Reading a minibinder interface on a DUF3127 protein

The surface our binder covers is made mostly of β-strands, with a few loop residues at their edges. It belongs to a DUF3127 domain-containing protein from Bacteroidota, and it mixes exposed aromatic rings with polar and charged side chains. All structures and binding effects here come from computation, and none has been measured.

The target sequence: MSYEITGKLVAKFDIVQRTENFKTREFVIEKSEDINGRTITNYVKFQCVQDKTAMPDRFNLGEEVKVMFNIKGTKWMKDGRENYITNLDAWRMETVKLTSDVDMPPSANYNDMPPPGEVVDDLPF

The starting binder, with 65 residues: GPSERERREMRREFDKLLAKFAAAEEDEEEDILELLMLIIFFFDGEEAEEMRRELQAVLDRKAAQ

In silico complex, binder last:
């Protein structure tokens, strides 16, 4: 079953070479929601593996992104105990397009912003 | 979806780590077990179920030692 979340990319950790042939990477989405006039903020850690470990490099910290992920989990028995682990396995990331992007001001987070006039997203594909 | 190449690589890595886990002493087991779990997450359906059963069989054998 697949899920999605939108939020601000606030952390990208380094790729970890777990073994010769297995690598992982983690990143964090800040999800802020206004509930009854109060802002509730959660930090959600995701993992991607293998070829997907390059995926976060296409986005900058502070950028609003959509993350598509699976909820993964398994169970095993050890020492007479049931053990459970859960992971959020990210398989796709996209820039969130905003209709007002054409009028974005210069800021410290804009390294290569186009001039005003058009909606700009990361359409390099 | 992962490429067939990635799937084959990850399956081979699982098999290799499972053999290492079977031979491991208690002080190495937790780290290898974590890696095995993370690799299983790469797979879905019947293949993932089979891999879980394989891991559980090794766990059971180690407990009987």
């Amino acid at each position: 079953m697949s899920y999605e979340i939108t939020g601000k990319l606030v952390a990208k950790f380094d790729i970890v070479q777990r073994t010769e042939n297995f690598k992982t990477r983690e990143f964090v989405i800040e999800k802020s929601e206004d509930i009854n006039g109060r802002t509730i903020t959660n930090y959600v850690k995701f993992q991607c593996v293998q070829d997907k470990t390059a995926m976060p490099d296409r986005f900058n910290l502070g950028e609003e992104v959509k993350v598509m992920f699976n909820i993964k989990g398994t169970k095993w028995m050890k020492d007479g105990r049931e053990n459970y682990i859960t992971n959020l396995d990210a398989w796709r990331m996209e820039t969130v397009k905003l209709t007002s992007d054409v009028d974005m001001p210069p800021s410290a987070n804009y390294n290569d912003m186009p001039p005003p006039g058009e909606v700009v997203d990361d359409l390099p594909f | 979806g992962p490429s067939e190449r990635e799937r084959r690589e990850m399956r081979r890595e699982f098999d290799k780590l499972l053999a290492k886990f079977a031979a491991a002493e208690e002080d190495e087991e937790e780290d290898i077990l974590e890696l095995l779990m993370l690799i299983i997450f790469f797979f879905d359906g019947e293949e993932a179920e089979e891999m879980r059963r394989e891991l559980q069989a090794v766990l059971d054998r180690k407990a009987a030692q």

At the start, the binder's first helix lies by target Thr19, Asn21 and Phe22. Its second stretches across the strands from Phe22 to Trp76, and its third meets Thr74, Trp76 and Met77. Each candidate is made from the current lead, initially this starting design, and compared with it.

1. Do Glu29Asp, Glu30Thr and Ile39Leu, all in the second helix, strengthen or weaken the predicted complex? They do neither, and the lead stands. The shorter Asp29 gives up a salt bridge to target Lys78, position 30 has no lasting contact before or after, and Leu39 rests on target Phe22 as isoleucine did. The salt bridge may be worth little, though the combined edits could mask its loss.

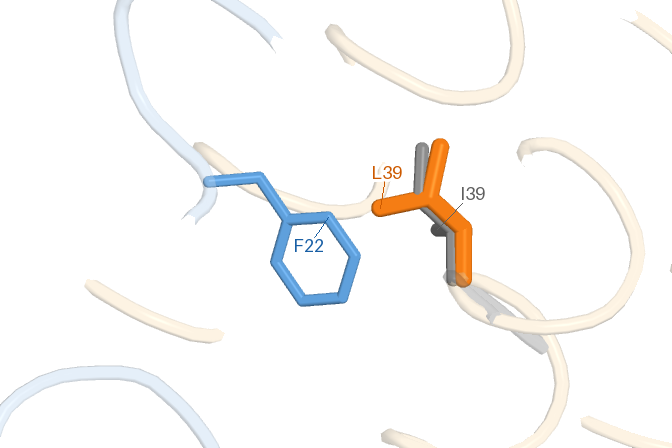
Ile39Leu beside target Phe22, with the old side chain in gray, the new one in orange and target residues in blue, as in all the close-ups. Here and below, any dashes link polar atoms that lie close in one sampled model; the discussion ignores those that don't recur across predictions.

2. Does Ile40Met, in the second helix, help or hurt predicted binding? It helps, and this candidate becomes the current lead. Isoleucine makes no persistent contact, while the longer, more flexible methionine just grazes target Thr74. Elsewhere, binder Arg52 settles against target Lys75, and binder Leu17 leaves Thr19. Extra reach may be useful here, but so faint a touch hardly explains the gain.

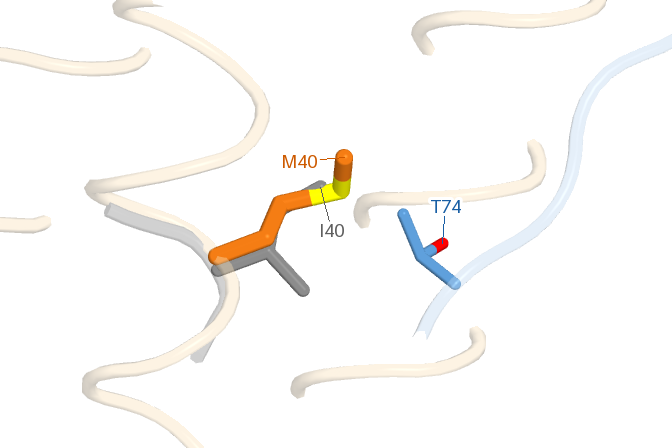
Ile40Met with target Thr74.

3. Can you tell me what Glu6Asp and Glu13Ile in the first helix, with Arg52Asn in the third, do to predicted affinity? They lower it sharply. Asp6 remains an acid near target Asp51, and Asn52 only brushes Thr74 and Lys75. Ile13 touches Asn21 but cannot make glutamate's hydrogen bonds to Thr19 and Asn21. Those bonds are a plausible cause, although this candidate cannot separate the edits.

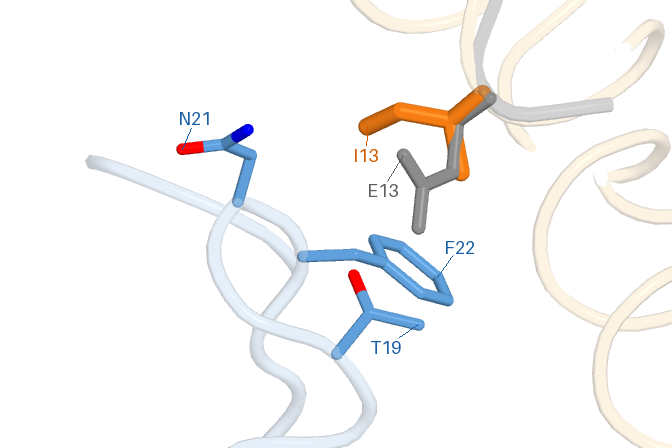
Glu13Ile with target Thr19, Asn21 and Phe22.

4. Does Glu13Arg alone strengthen or weaken the modelled complex? It weakens it greatly. Arginine lies against target Thr19 without the hydrogen bonds to Thr19 and Asn21. The binder also moves, and its Glu29 loses the salt bridge to Lys78. A carboxylate accepts hydrogen bonds whereas arginine's side chain donates them, so this site appears to need an acceptor.

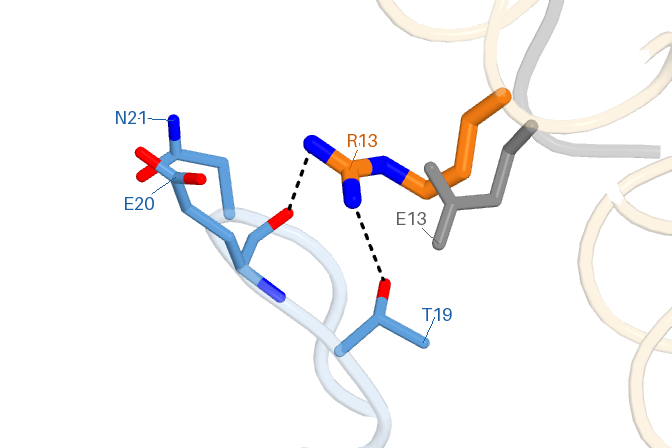
Glu13Arg with target Thr19, Glu20 and Asn21.

5. Does Leu59Val, in the third helix, help or hurt in the prediction? It hurts. Leucine lies against target Trp76, while valine touches Lys78 instead. Valine is a carbon shorter and less comfortable in a helix, and it probably cannot reach the broad indole ring that leucine helps to cover.

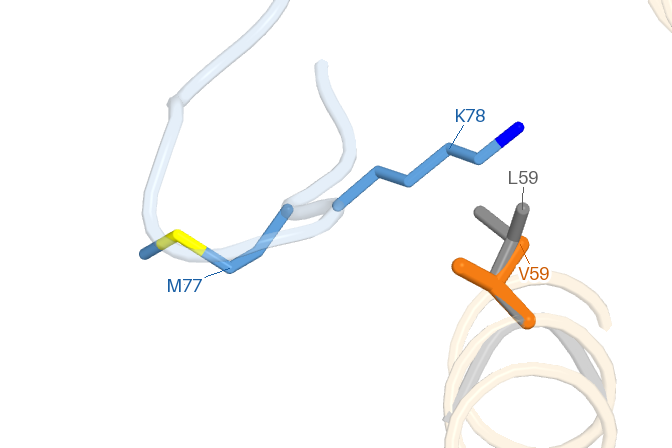
Leu59Val with target Met77 and Lys78.

6. What does Leu33Phe, in the second helix, do to computed affinity? It raises it, and we carry the edit forward. Both side chains contact target Trp76, but phenylalanine offers a larger, flatter face, which may bury more of the target's surface. The gain comes even though binder Glu29 loses its salt bridge to Lys78, another sign that this pairing is dispensable.

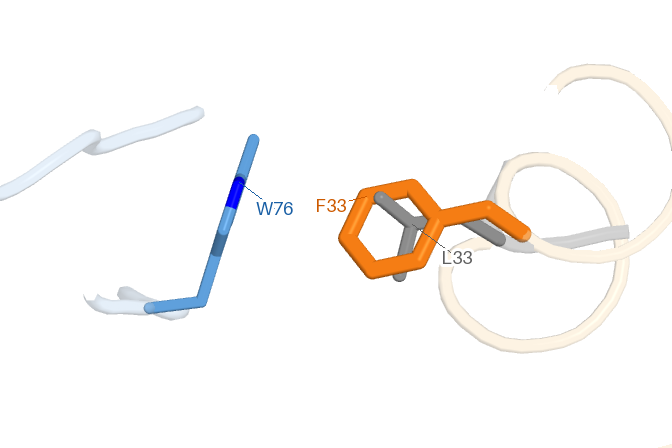
Leu33Phe with target Trp76.

7. Does Ile32Leu, one residue earlier, strengthen or weaken the predicted complex? It strengthens it, giving us a new lead. Isoleucine has no regular partner, whereas leucine, which branches farther from the backbone, meets target Trp76. The binder also resettles: its Glu6 now hydrogen-bonds to Gln50 and is no longer close to Asp51, while its Glu9 and Met10 reach Asn21. The benefit may come from both the new hydrophobic contact and the repositioning.

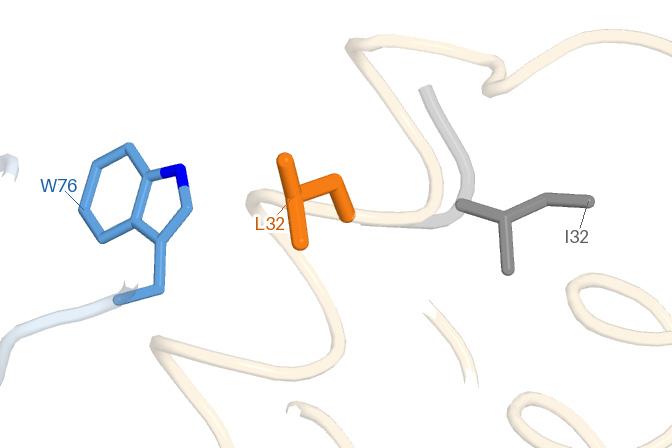
Ile32Leu with target Trp76.

8. Does Met37Gln, in the middle of the second helix, help or hurt modelled binding? It hurts. In the current lead, methionine nestles among target Arg18, Phe22, Thr24 and Gln47. Glutamine keeps only Phe22 of these and adds a hydrogen bond to Asn87. Burying an amide means stripping away its water, and the new bond apparently does not repay that cost and the lost packing.

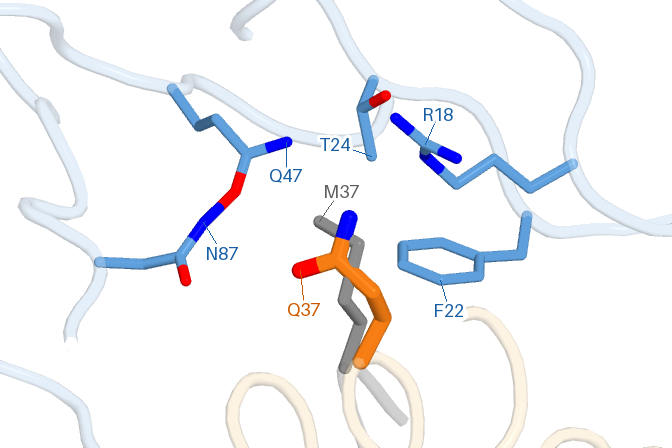
Met37Gln with target Arg18, Phe22, Thr24, Gln47 and Asn87.

9. Can you say what Leu36Phe, in the same helix, does to predicted affinity? It lowers it. Either side chain sits against target Thr74 and Trp76. Binder Glu34 gains a salt bridge to Arg18, but binder Met40 loses touch with Ile85. Perhaps the space suits leucine's size and shape, so that a bulkier group disturbs the packing nearby.

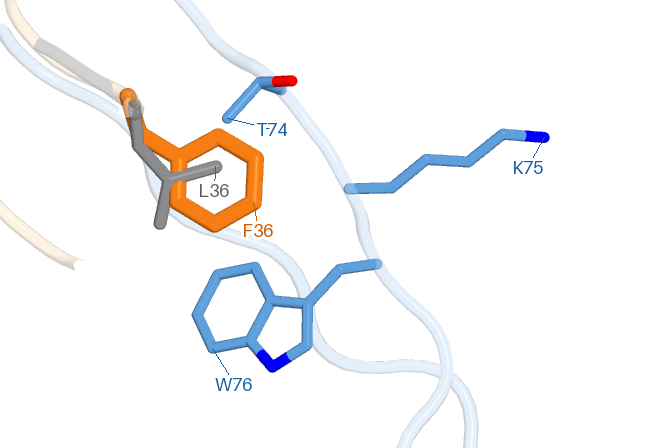
Leu36Phe with target Thr74, Lys75 and Trp76.

10. Do Leu36Phe, Met40Glu and Phe42Tyr together, all in the second helix, strengthen or weaken the computed complex? They weaken it severely, and the binder can no longer be placed reliably, so we have no new contacts to read. In the lead, Met40 covers target Lys72, Gly73, Thr74 and Ile85, and Phe42 meets Phe22 and Gln50. Leu36Phe is unfavorable alone, and a charge in methionine's snug position could add to the damage, but the shares are unknown.

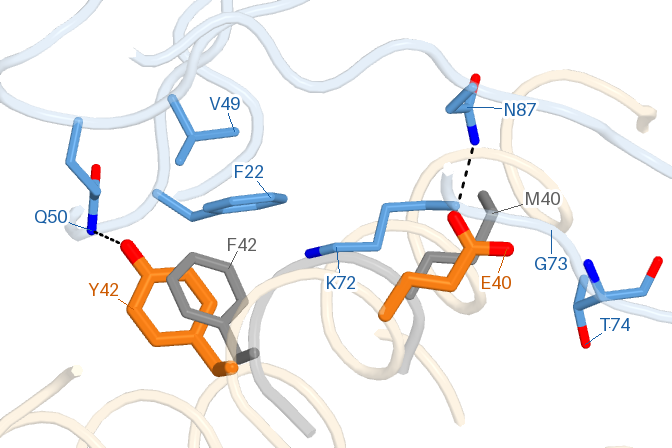
Met40Glu and Phe42Tyr with target Phe22, Val49, Gln50, Lys72, Gly73, Thr74 and Asn87.

11. Does Gly1Lys, at the binder's N-terminus, help or hurt predicted binding? Neither, and we keep the lead. Glycine has no stable contact, while lysine reaches Pro116 in the target's proline-rich tail. A touch between two probably mobile chain ends would be expected to add little.

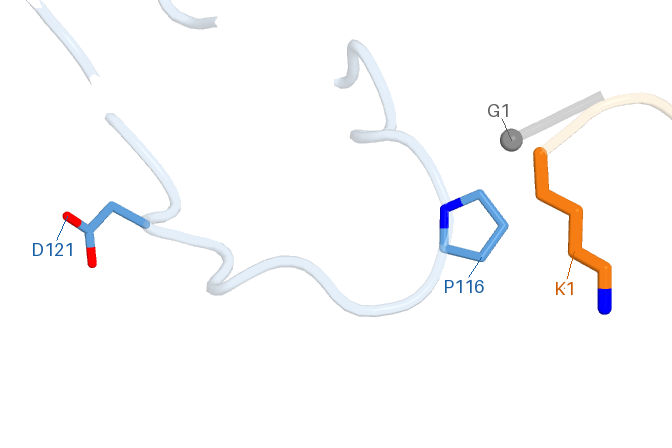
Gly1Lys with target Pro116 and Asp121.

12. What does the opposite charge, Gly1Glu, do to predicted affinity? It leaves it essentially unchanged. Like glycine, glutamate finds no lasting partner. Elsewhere, binder Arg52 comes near the similarly positive target Lys75, with no evident net cost. Since either charge is tolerated, position 1 seems to lie outside the working interface.

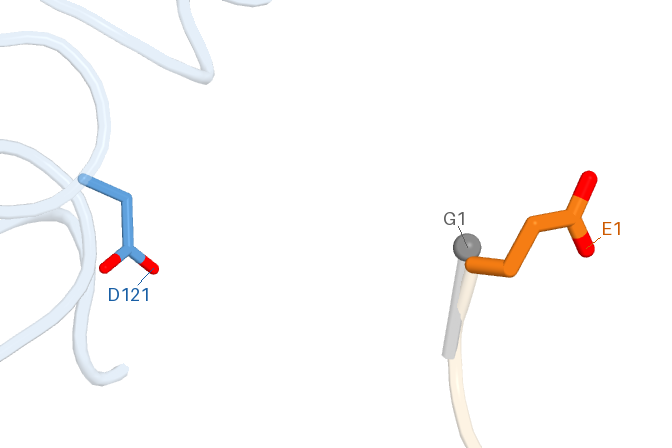
Gly1Glu with target Asp121.

13. Do Glu9Arg in the first helix, with Glu34Gly and Met37Leu in the second, strengthen or weaken the modelled complex? They strengthen it, and all three enter the current lead. Arg9 adds a hydrogen bond to target Asn21, which glutamate merely touched. Gly34 only skims Arg18 and Phe22, where glutamate leaned on Arg18. Leu37 keeps methionine's partners, Arg18, Phe22, Thr24 and Gln47, and is likewise nonpolar. Binder Glu13 also gains a hydrogen bond to the Asn21 backbone and is no longer close to the acidic Glu20, while binder Met10 and Leu17 regain Phe22 and Thr19. The first helix looks better seated, but no single edit can take the credit.

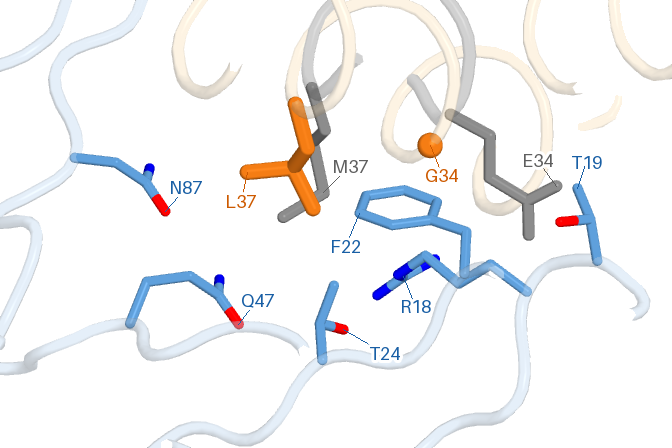
Met37Leu and Glu34Gly with target Arg18, Thr19, Phe22, Thr24, Gln47 and Asn87.

14. Does Glu13Lys, in the first helix, help or hurt in the prediction? It hurts badly. Lysine still touches target Asn21, but the hydrogen bonds to Thr19 and to Asn21, including its backbone, disappear. Binder Met10 also loses Phe22, and binder Phe42 loses Val49. Like arginine, lysine cannot stand in as an acceptor, which supports the idea that Glu13 anchors this helix.

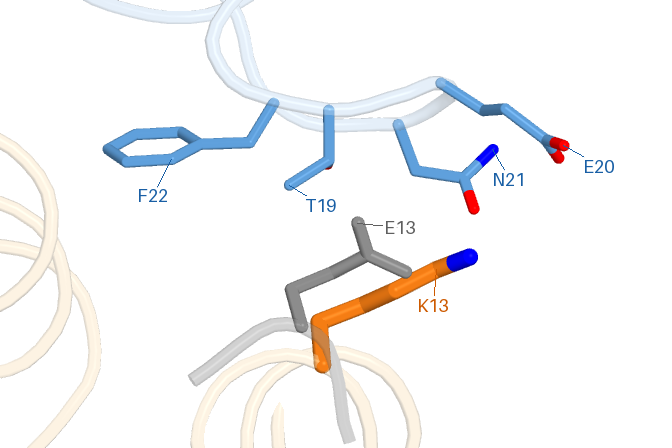
Glu13Lys with target Thr19, Glu20, Asn21 and Phe22.

15. Can you tell me what Leu36Arg, in the second helix, does to expected affinity? It lowers it. Arginine retains the contacts with target Thr74 and Trp76, yet elsewhere binder Asp27 loses a salt bridge to Lys78, Phe33 leaves Arg18, and Leu37 leaves Phe22. As with phenylalanine here, a larger side chain seems to keep its own partners while unsettling its neighbors.

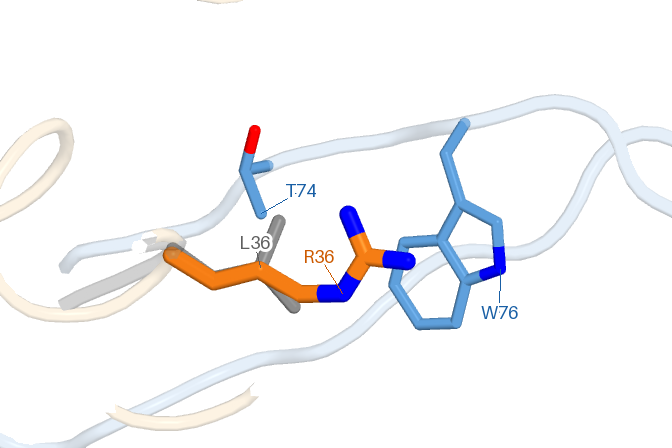
Leu36Arg with target Thr74 and Trp76.

16. Do Glu13Ala in the first helix, with Phe33Leu and Leu37Met in the second, strengthen or weaken the predicted complex? They weaken it greatly, and the binder adopts a different placement. Ala13 touches target Asn21 and Phe22 without glutamate's hydrogen bonds. Position 33 trades Arg18 for Thr74 and Trp76 while keeping Ile85, and position 37 abandons its pocket by Phe22 for Thr74. Losing the Glu13 anchor would fit the earlier results, but the two reversions may contribute.

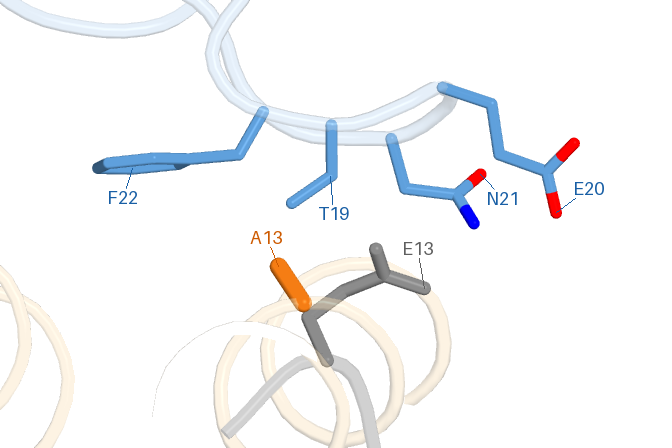
Glu13Ala with target Thr19, Glu20, Asn21 and Phe22.

17. Does Phe42Tyr, at the end of the second helix, help or hurt computed binding? Neither, so the lead stays. Tyrosine keeps the contacts with target Phe22 and Val49, loses Gln50, and forms no hydrogen bond to the target. The shared ring presumably does the work. This also makes Phe42Tyr an unlikely main cause of the loss in candidate 10, though the lead has changed since then.

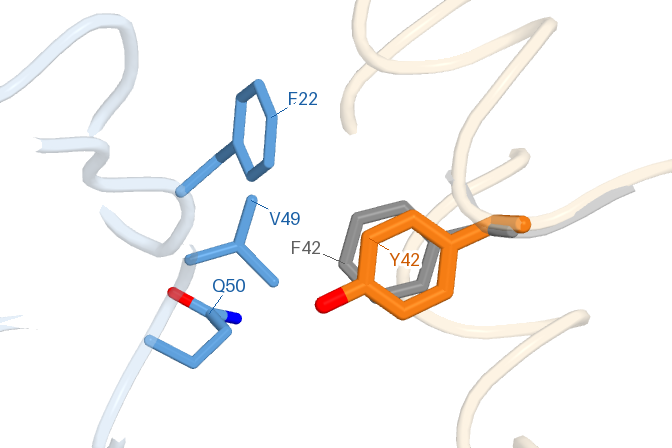
Phe42Tyr with target Phe22, Val49 and Gln50.

18. What do Asp27Asn, in the loop before the second helix, and Leu32Ala and Leu36Arg, within that helix, do to predicted affinity? They lower it steeply. Neutral Asn27 loses the salt bridge to target Lys78, and the small Ala32 no longer reaches Trp76. Arg36 stays against Thr74 and Trp76, while binder Phe41 leaves Asn87. The drop exceeds that of Leu36Arg alone, so the other edits probably add to it, in proportions we cannot tell.

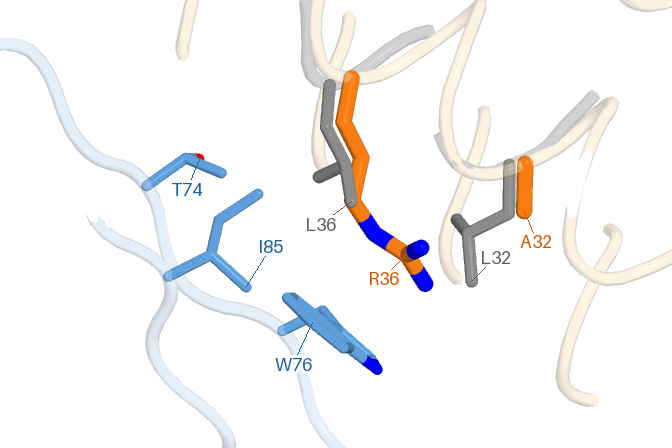
Leu36Arg and Leu32Ala with target Thr74, Trp76 and Ile85.

The best design overall is candidate 13, which carries Glu9Arg, Ile32Leu, Leu33Phe, Glu34Gly, Met37Leu and Ile40Met. It is predicted to bind far better than the starting design, and its interface is modelled with confidence.

Its sequence: GPSERERRRMRREFDKLLAKFAAAEEDEEEDLFGLLLLIMFFFDGEEAEEMRRELQAVLDRKAAQ

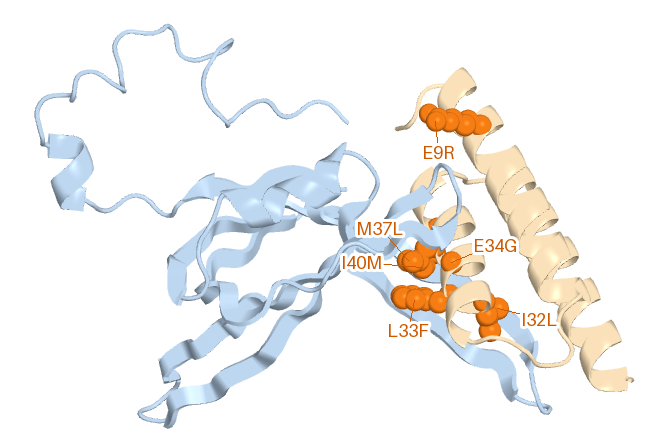
The whole final complex, with the target in pale blue, the binder in pale orange and the side chains that differ from the start as orange spheres.

So what does this target want from a binder? At target Thr19 and Asn21, the predictions favor glutamate at binder position 13 as a hydrogen-bond acceptor. Every candidate that replaces it fares far worse. Arg9 bonds to Asn21 alongside it, although that edit is never tested alone.

Across the strands, the predictions favor nonpolar side chains of well-matched size. Leucines at binder positions 32, 36 and 59 cover target Trp76, and Phe33 ends up against Arg18 and Ile85. Position 37 suits leucine or methionine beside Phe22, Met40 lies along the strand from Lys72 to Thr74, and position 42 accepts either phenylalanine or tyrosine by Phe22 and Val49. Binder Phe41, never varied, extends the covered surface from Gln47 and Val49 to Asn87 and Asp89.

The predictions argue against a positive charge at position 13, phenylalanine or arginine at 36, glutamine at 37 and valine at 59, and more tentatively against an acid at 40 or alanine at 32. They are indifferent to charge at position 1, and favor keeping the Glu13 hydrogen bonds together with close nonpolar packing around target Phe22 and Trp76.